The target is bacterial ribosome hibernation promoting factor: MQINLSGHHVELTDAIRNIANEKFQKIASHYPHLDSVDVYLTVEKHEQKVEATTQYRGATLAVQSSKTDLYAAIGDSVRKLESALSHRKGITKANLHEKPILEQPEEAIEEEPEYKGA

The starting design is a 92-residue minibinder: GKLIKELIDLIIDLIYYIINLINQTISLIDDIIEIKKIEKKMKKGNKKELKKEKESTERESRLLKAYMKENIERAIKVIKKIFKVIKKILSQ

Backbone model:
């Protein structure tokens, strides 16, 4: 899984890069099909913002955290992203449970419009 | 005037560095406690998966220590600036 890390008003030190990579790579253990996570760091005087975005099962998941400590903001954004991934995973399981294969395959969500129009 | 405002801003910056370092120290203590919990679980079995979890926590702790070193260095720079501003105020 690739971690795309960028900063606004901050020079990304090796320590920050390594912390972000280590913490976000733990998500790959539970979600091995993720291609990448985009992580954007914004540093203001006393407010550190972390925004994390990924694509999972046809949806864009985006979370953000703001803390006085960048280390804490990174940890919080990882927890929020894991929560969003878990929620999206549960929705997909519910759809498979409630909708037999005859209604649609998982990857055919967008082509199902003709299914009703017929 | 302006020197006093600069001094107040630097003191506020230092307070934030201190609070952040305290929270980071608490995080290191939490890592130590987690490692000890993992070691106790390893005596009961599941050594392979628990070893990976232990090694990951140890790596996070090393990375946090490196980050804290950078923050300590920044806090020292702020302290030096505070002393310089105090000297300017006292020499007025």
């Amino acid at each position: 899984m690739q971690i795309n890390l960028s900063g606004h008003h901050v020079e990304l030190t090796d320590a920050i890069r390594n912390i972000a990579n280590e913490k976000f790579q733990k998500i790959a253990s539970h979600y091995p099909h993720l291609d990448s996570v985009d992580v954007y760091l914004t540093v203001e005087k006393h407010e550190q913002k972390v925004e994390a975005t990924t694509q999972y099962r046809g949806a864009t998941l985006a979370v953000q955290s703001s803390k006085t400590d960048l280390y804490a903001a990174i940890g919080d954004s990882v927890r929020k992203l894991e929560s969003a991934l878990s929620h999206r995973k549960g929705i997909t399981k519910a759809n498979l449970h409630e909708k037999p294969i005859l209604e649609q395959p998982e990857e055919a969500i967008e082509e199902e419009p003709e299914y009703k129009g017929a | 005037g302006k020197l006093i405002k600069e001094l107040i801003d630097l003191i506020i910056d230092l307070i934030y560095y201190i609070i952040n370092l305290i929270n980071q120290t608490i995080s290191l203590i939490d890592d130590i406690i987690e490692i000890k919990k993992i070691e106790k679980k390893m005596k009961k079995g599941n050594k392979k998966e628990l070893k990976k979890e232990k090694e990951s926590t140890e790596r996070e702790s090393r990375l946090l220590k490196a980050y804290m070193k950078e923050n300590i260095e920044r806090a020292i720079k702020v302290i030096k600036k505070i002393f310089k501003v105090i000297k300017k105020i006292l020499s007025q």

The site combines helical target residues (Ala15, Ile16, Asn18, Ile19, Glu22, Lys23, Lys26, Leu70, Tyr71) with target loop residues (Glu11, Thr13, Lys45, His46, Thr68, Asp69). Below, residues and helices belong to the binder unless marked as the target's. All structures and outcomes here are computed, not measured. Each variant is made from and compared with the incumbent, the best design so far.

Problem: How do Y16R in helix 1 and L63E in helix 2 affect the starting design?

Solution: They are predicted to weaken binding greatly, and no reliable pose emerges. Tyr16 normally rests against target His46 and Thr68, and Leu63 against target Asn18, Ile19 and Glu22. A carboxylate may suit that partly greasy, partly acidic patch poorly, but either mutation could be responsible.

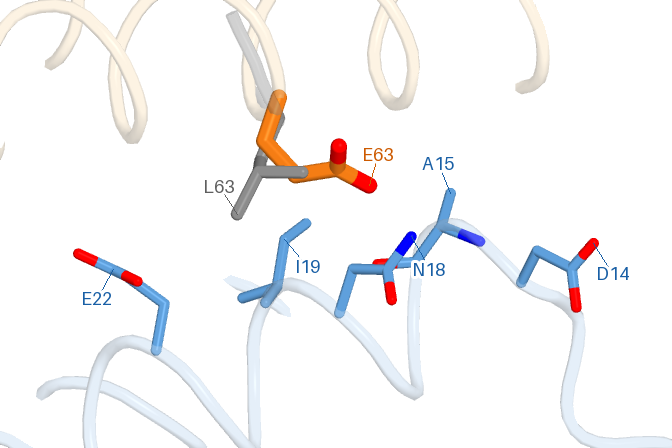
L63E overlaid on the earlier pose near target Asn18, Ile19 and Glu22, with the old side chain gray, the new orange and target residues blue. Throughout, dashed lines are the polar contacts of just the one model drawn; the text counts only contacts that most of the models share.

Problem: What follows from D31L in helix 1 with A66Q in helix 2?

Solution: This variant comes out ahead in the prediction and becomes the incumbent. Gln66 packs against target Ala15, which alanine only grazes. Leu31 brushes target Tyr71, and Ser27 now settles against that ring. Better packing plausibly helps, though the credit cannot be divided.

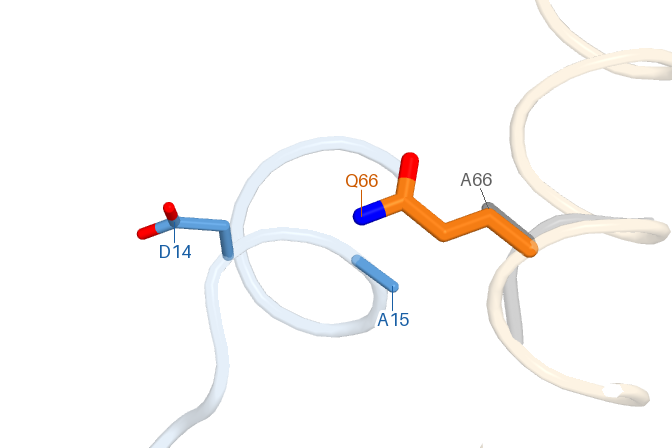
A66Q beside target Asp14 and Ala15.

Problem: Does L64M, in helix 2, make a difference?

Solution: Predicted binding is about the same, so Leu64 stays. Both side chains lie against target Tyr71, suggesting that a flexible hydrophobic residue of similar size serves equally well.

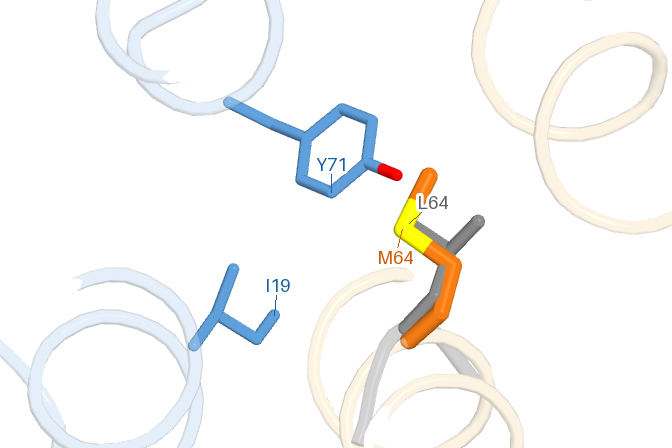
L64M with target Ile19 and Tyr71.

Problem: What does V85A do in helix 2?

Solution: The prediction hardly moves, and the incumbent stands. Neither valine nor the smaller alanine touches the target consistently.

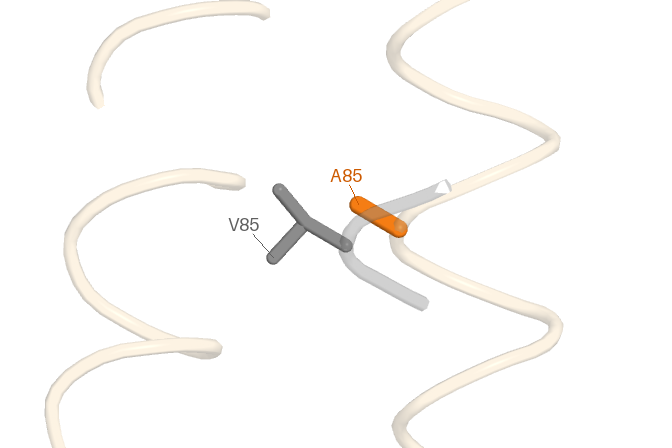
V85A, with no target residue close enough to show.

Problem: Q24N shortens a helix 1 side chain by one carbon. With what result?

Solution: It is predicted to strengthen binding and is carried forward. Asn24 keeps the hydrogen bond to target Asp69 but gives up glutamine's packing there. Tyr67 now packs against that aspartate and hydrogen-bonds to the backbone of target Leu70, so the shorter amide may let the ring seat better.

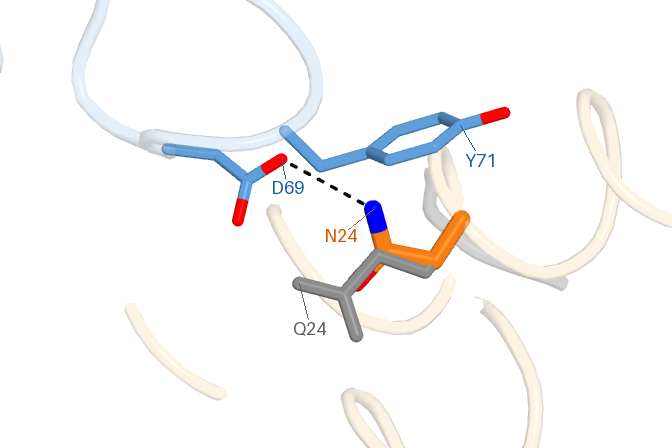
Q24N near target Asp69 and Tyr71.

Problem: How does the helix 1 pair I12Y and N20H fare?

Solution: It comes out far behind in the prediction. Tyr12 adds packing against target Lys45 and His46, hydrogen-bonding to the latter, while Asp13 loses its hold on that histidine. His20 keeps asparagine's bond to the backbone of target Thr68 but loses the one to its side chain. These polar losses may outweigh the gains.

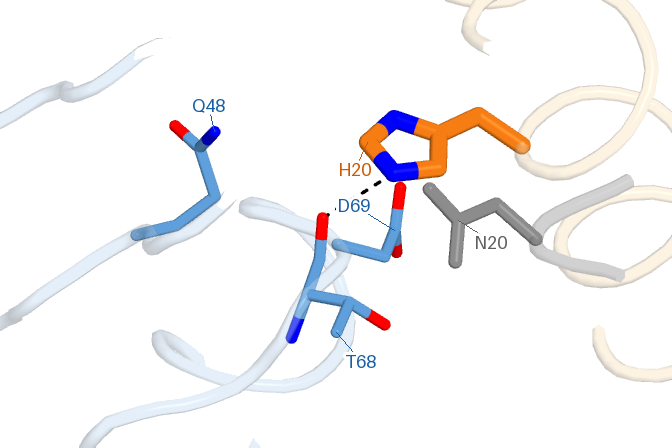
N20H among target Gln48, Thr68 and Asp69.

Problem: What happens when L64F and Y67W enlarge neighboring side chains on helix 2?

Solution: The variant is predicted to bind far more weakly and cannot be placed with confidence. In the incumbent, Leu64 meets target Tyr71, while Tyr67 nestles among target Ile16, Ile19 and Tyr71 and hydrogen-bonds to target Asp69. Larger rings may overcrowd this area, and tryptophan lacks tyrosine's hydroxyl.

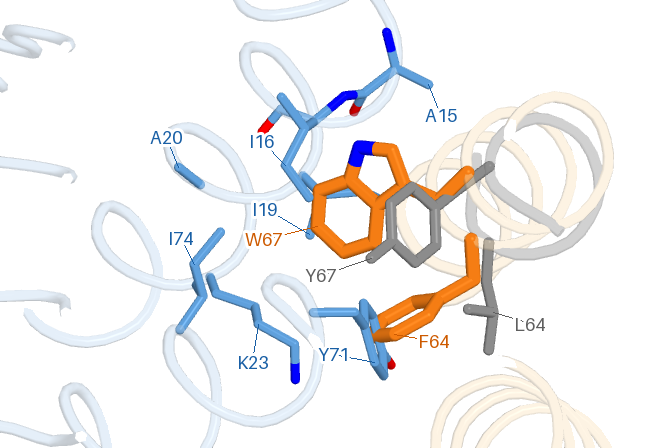
Y67W and L64F overlaid on the earlier pose near target Ile16, Ile19 and Tyr71.

Problem: What is the effect of D13M in helix 1?

Solution: It is predicted to diminish binding, so Asp13 remains. The aspartate forms a salt bridge with target Lys45 and a hydrogen bond with target His46, whereas methionine makes no lasting contact. This loop appears to favor a negatively charged partner.

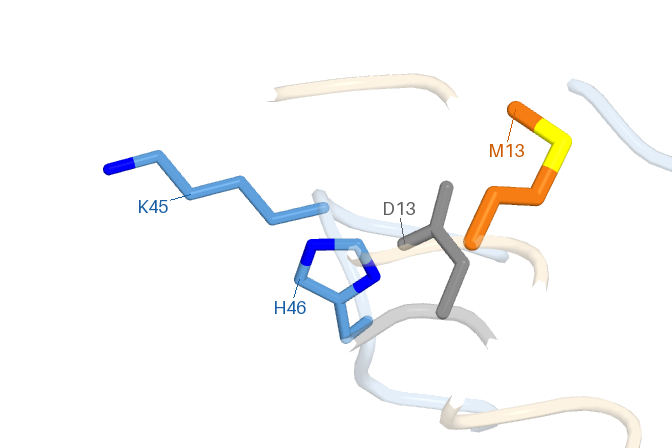
D13M beside target Lys45 and His46.

Problem: Where do L64I and E70Y, both in helix 2, leave the design?

Solution: It comes out far behind in the prediction. Ile64 still meets target Tyr71, and Tyr70 lies against target Thr13 without glutamate's hydrogen bond. Packing also lapses between Asn20 and target Thr68, and between Gln66 and target Ala15. The missing bond or isoleucine's branching near the backbone could be responsible.

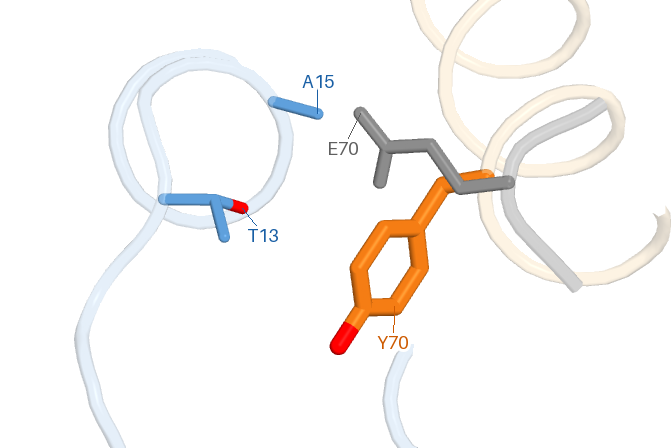
E70Y with target Thr13 and Ala15.

Problem: How about Y67M with E70L, in the same helix?

Solution: Together they are predicted to weaken binding sharply. Met67 touches target Ile19, Leu70 and Tyr71 but makes none of tyrosine's hydrogen bonds, and Leu70 of the binder lets go of target Thr13. Hydrophobic contact alone seems a poor substitute for these polar links.

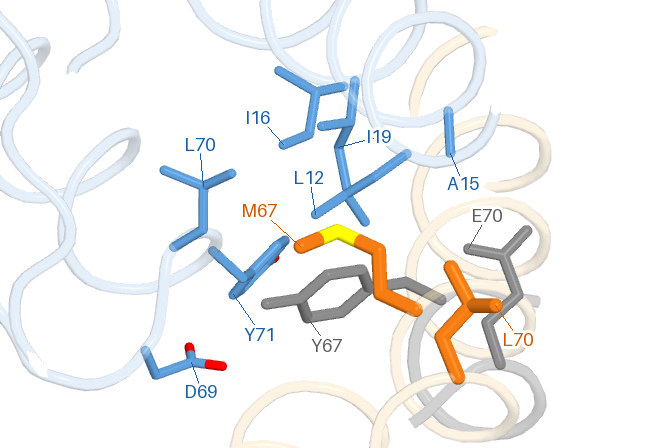
Y67M and E70L near target Ile16, Ile19, Asp69 and Tyr71.

Problem: What comes of placing aromatics in helix 2 through L64W and Q66Y?

Solution: This pair is predicted to diminish binding greatly, with no trustworthy pose. Leu64 and Gln66 ordinarily rest on target Tyr71 and Ala15, respectively. Excess bulk is a plausible cause, but there are no new contacts to confirm it.

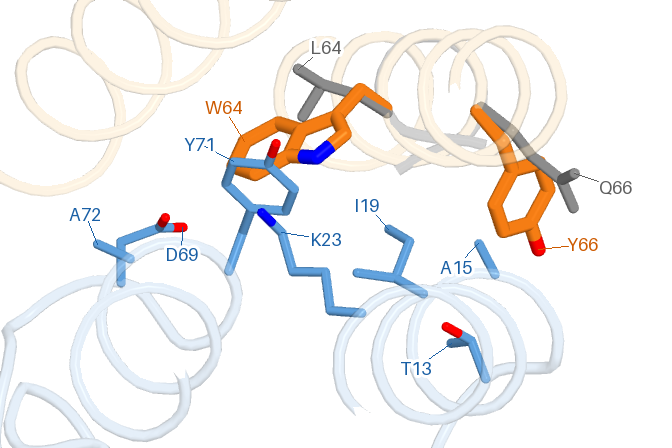
Q66Y and L64W overlaid on the earlier pose near target Ala15, Ile19 and Tyr71.

Problem: Does K2R, at the start of helix 1, matter?

Solution: The prediction is about level, and Lys2 stays. The charge is conserved and neither residue engages the target. Contacts lost at Asp13 and Tyr67 carry no evident cost.

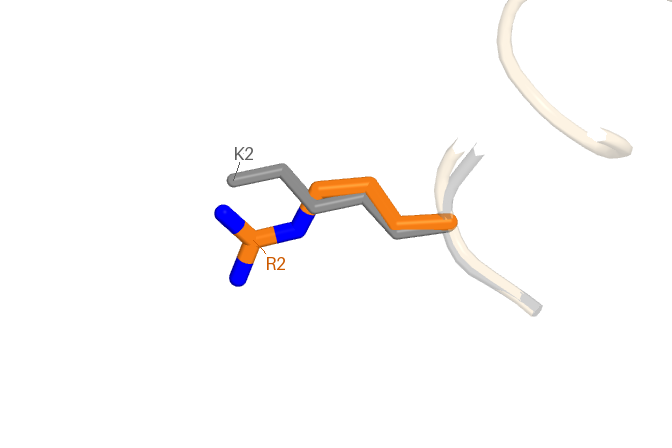
K2R, with the old binder overlaid on the new pose and no target residue nearby.

Problem: What do K44Y in helix 1 and K51Q in helix 2 change?

Solution: Predicted binding is essentially unchanged, and neither is kept. Both positions lack stable target contacts before and after, so their positive charges seem dispensable for recognition.

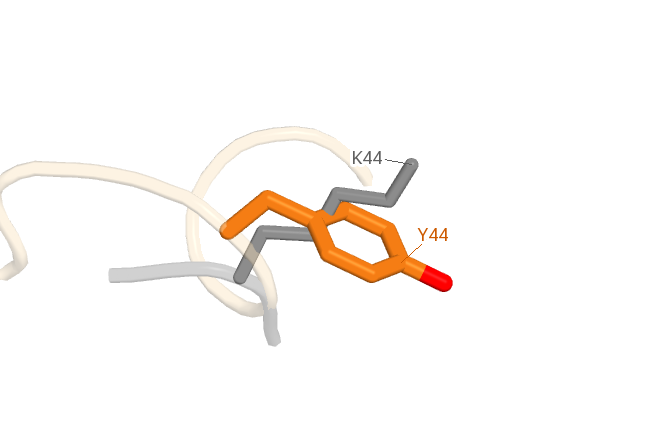
K44Y, with no target residue within drawing range.

Problem: How does I29K in helix 1 combine with L63A in helix 2?

Solution: The pair is predicted to boost binding, giving a new incumbent. Ala63 still packs against target Asn18 and Ile19, position 29 stays off the interface, and Asn20 loses its packing on target Thr68. The contacts do not explain the gain, and neither mutation is tested alone.

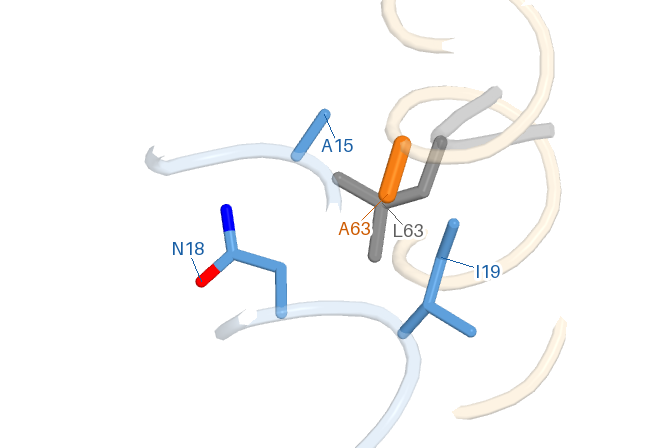
L63A facing target Ala15, Asn18 and Ile19.

Problem: What if each helix receives a tryptophan, through N20W and R59W?

Solution: The variant is predicted to bind much more weakly. Trp20 reaches target Gln48 but drops the hydrogen bond to the side chain of target Thr68. Trp59 leans on target Glu22 without arginine's salt bridge, and Tyr67 loses hydrogen bonds too. Added surface apparently cannot repay the lost polar pairing.

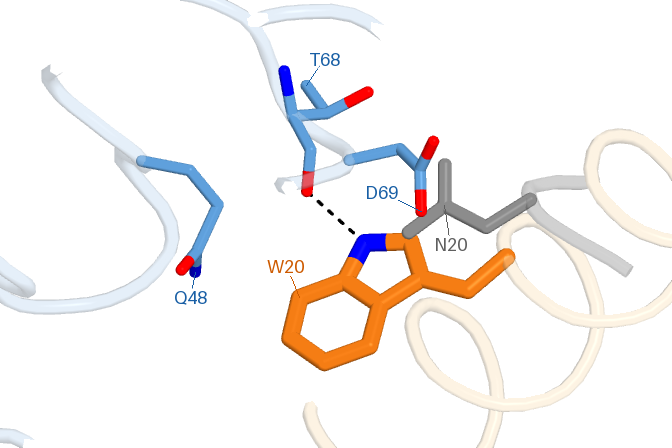
N20W among target Gln48, Thr68 and Asp69.

Problem: How do S56G and A63F in helix 2 compare with the incumbent?

Solution: They come out roughly even in the prediction and are not adopted. Gly56 forfeits serine's hydrogen bond to target Glu22, while Phe63 extends its packing to that glutamate. The effects may cancel, or both may be small.

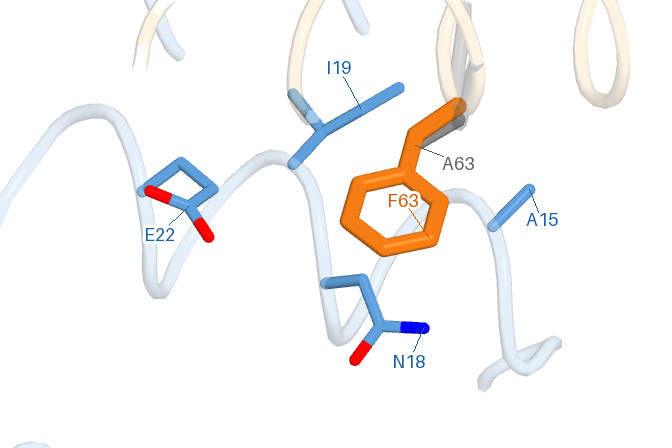
A63F near target Asn18, Ile19 and Glu22.

Problem: K84E reverses a charge in helix 2. What results?

Solution: Predicted binding holds steady, and the incumbent remains. Neither residue has a persistent target contact, which probably explains the indifference.

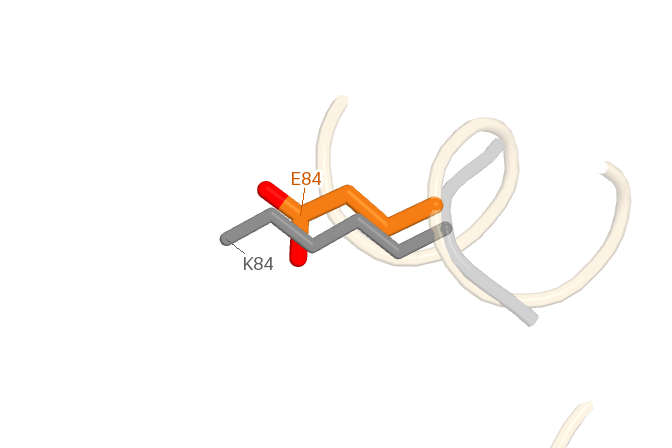
K84E, with no target residue near enough to appear.

The best design carries Q24N, I29K, D31L, L63A and A66Q, and is predicted to bind far more tightly than the start: GKLIKELIDLIIDLIYYIINLINNTISLKDLIIEIKKIEKKMKKGNKKELKKEKESTERESRALKQYMKENIERAIKVIKKIFKVIKKILSQ

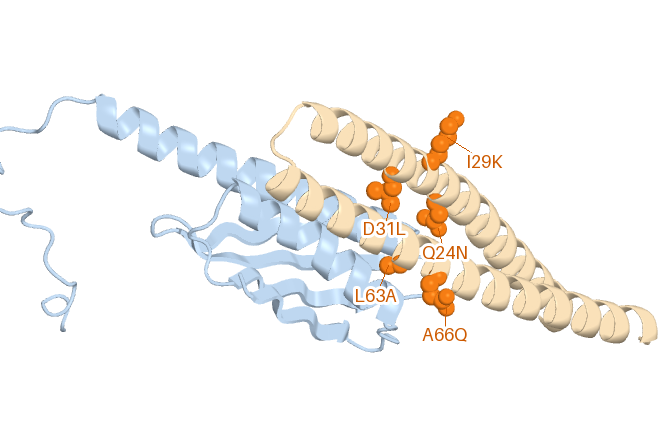
The final complex, with the target pale blue, the binder pale orange and side chains that differ from the start as orange spheres.

Along helix 1, the predictions favor compact polar residues facing the target's loops: Asp13 for target Lys45 and His46, Asn20 for target Thr68, and Asn24 for target Asp69. Tyr16 adds aromatic packing alongside them.

On helix 2, they favor Tyr67, which combines hydrophobic packing with hydrogen bonding, and leucine or methionine at 64 against target Tyr71. Gln66 covers target Ala15, and Glu70 hydrogen-bonds to target Thr13. Alanine suffices at 63, though phenylalanine appears tolerated. Complementary charges complete the modelled interface: Arg59 with target Glu22, Glu60 with target Lys23 and Lys26, Glu34 with target Lys26, and Arg74 with target Glu11.

The predictions disfavor trading Asp13 for a hydrophobic residue. On the less certain evidence of paired mutations, they also disfavor rings at 20 or 64, an acid at 63, and replacements that sacrifice the polar bonds of Arg59, Tyr67 or Glu70.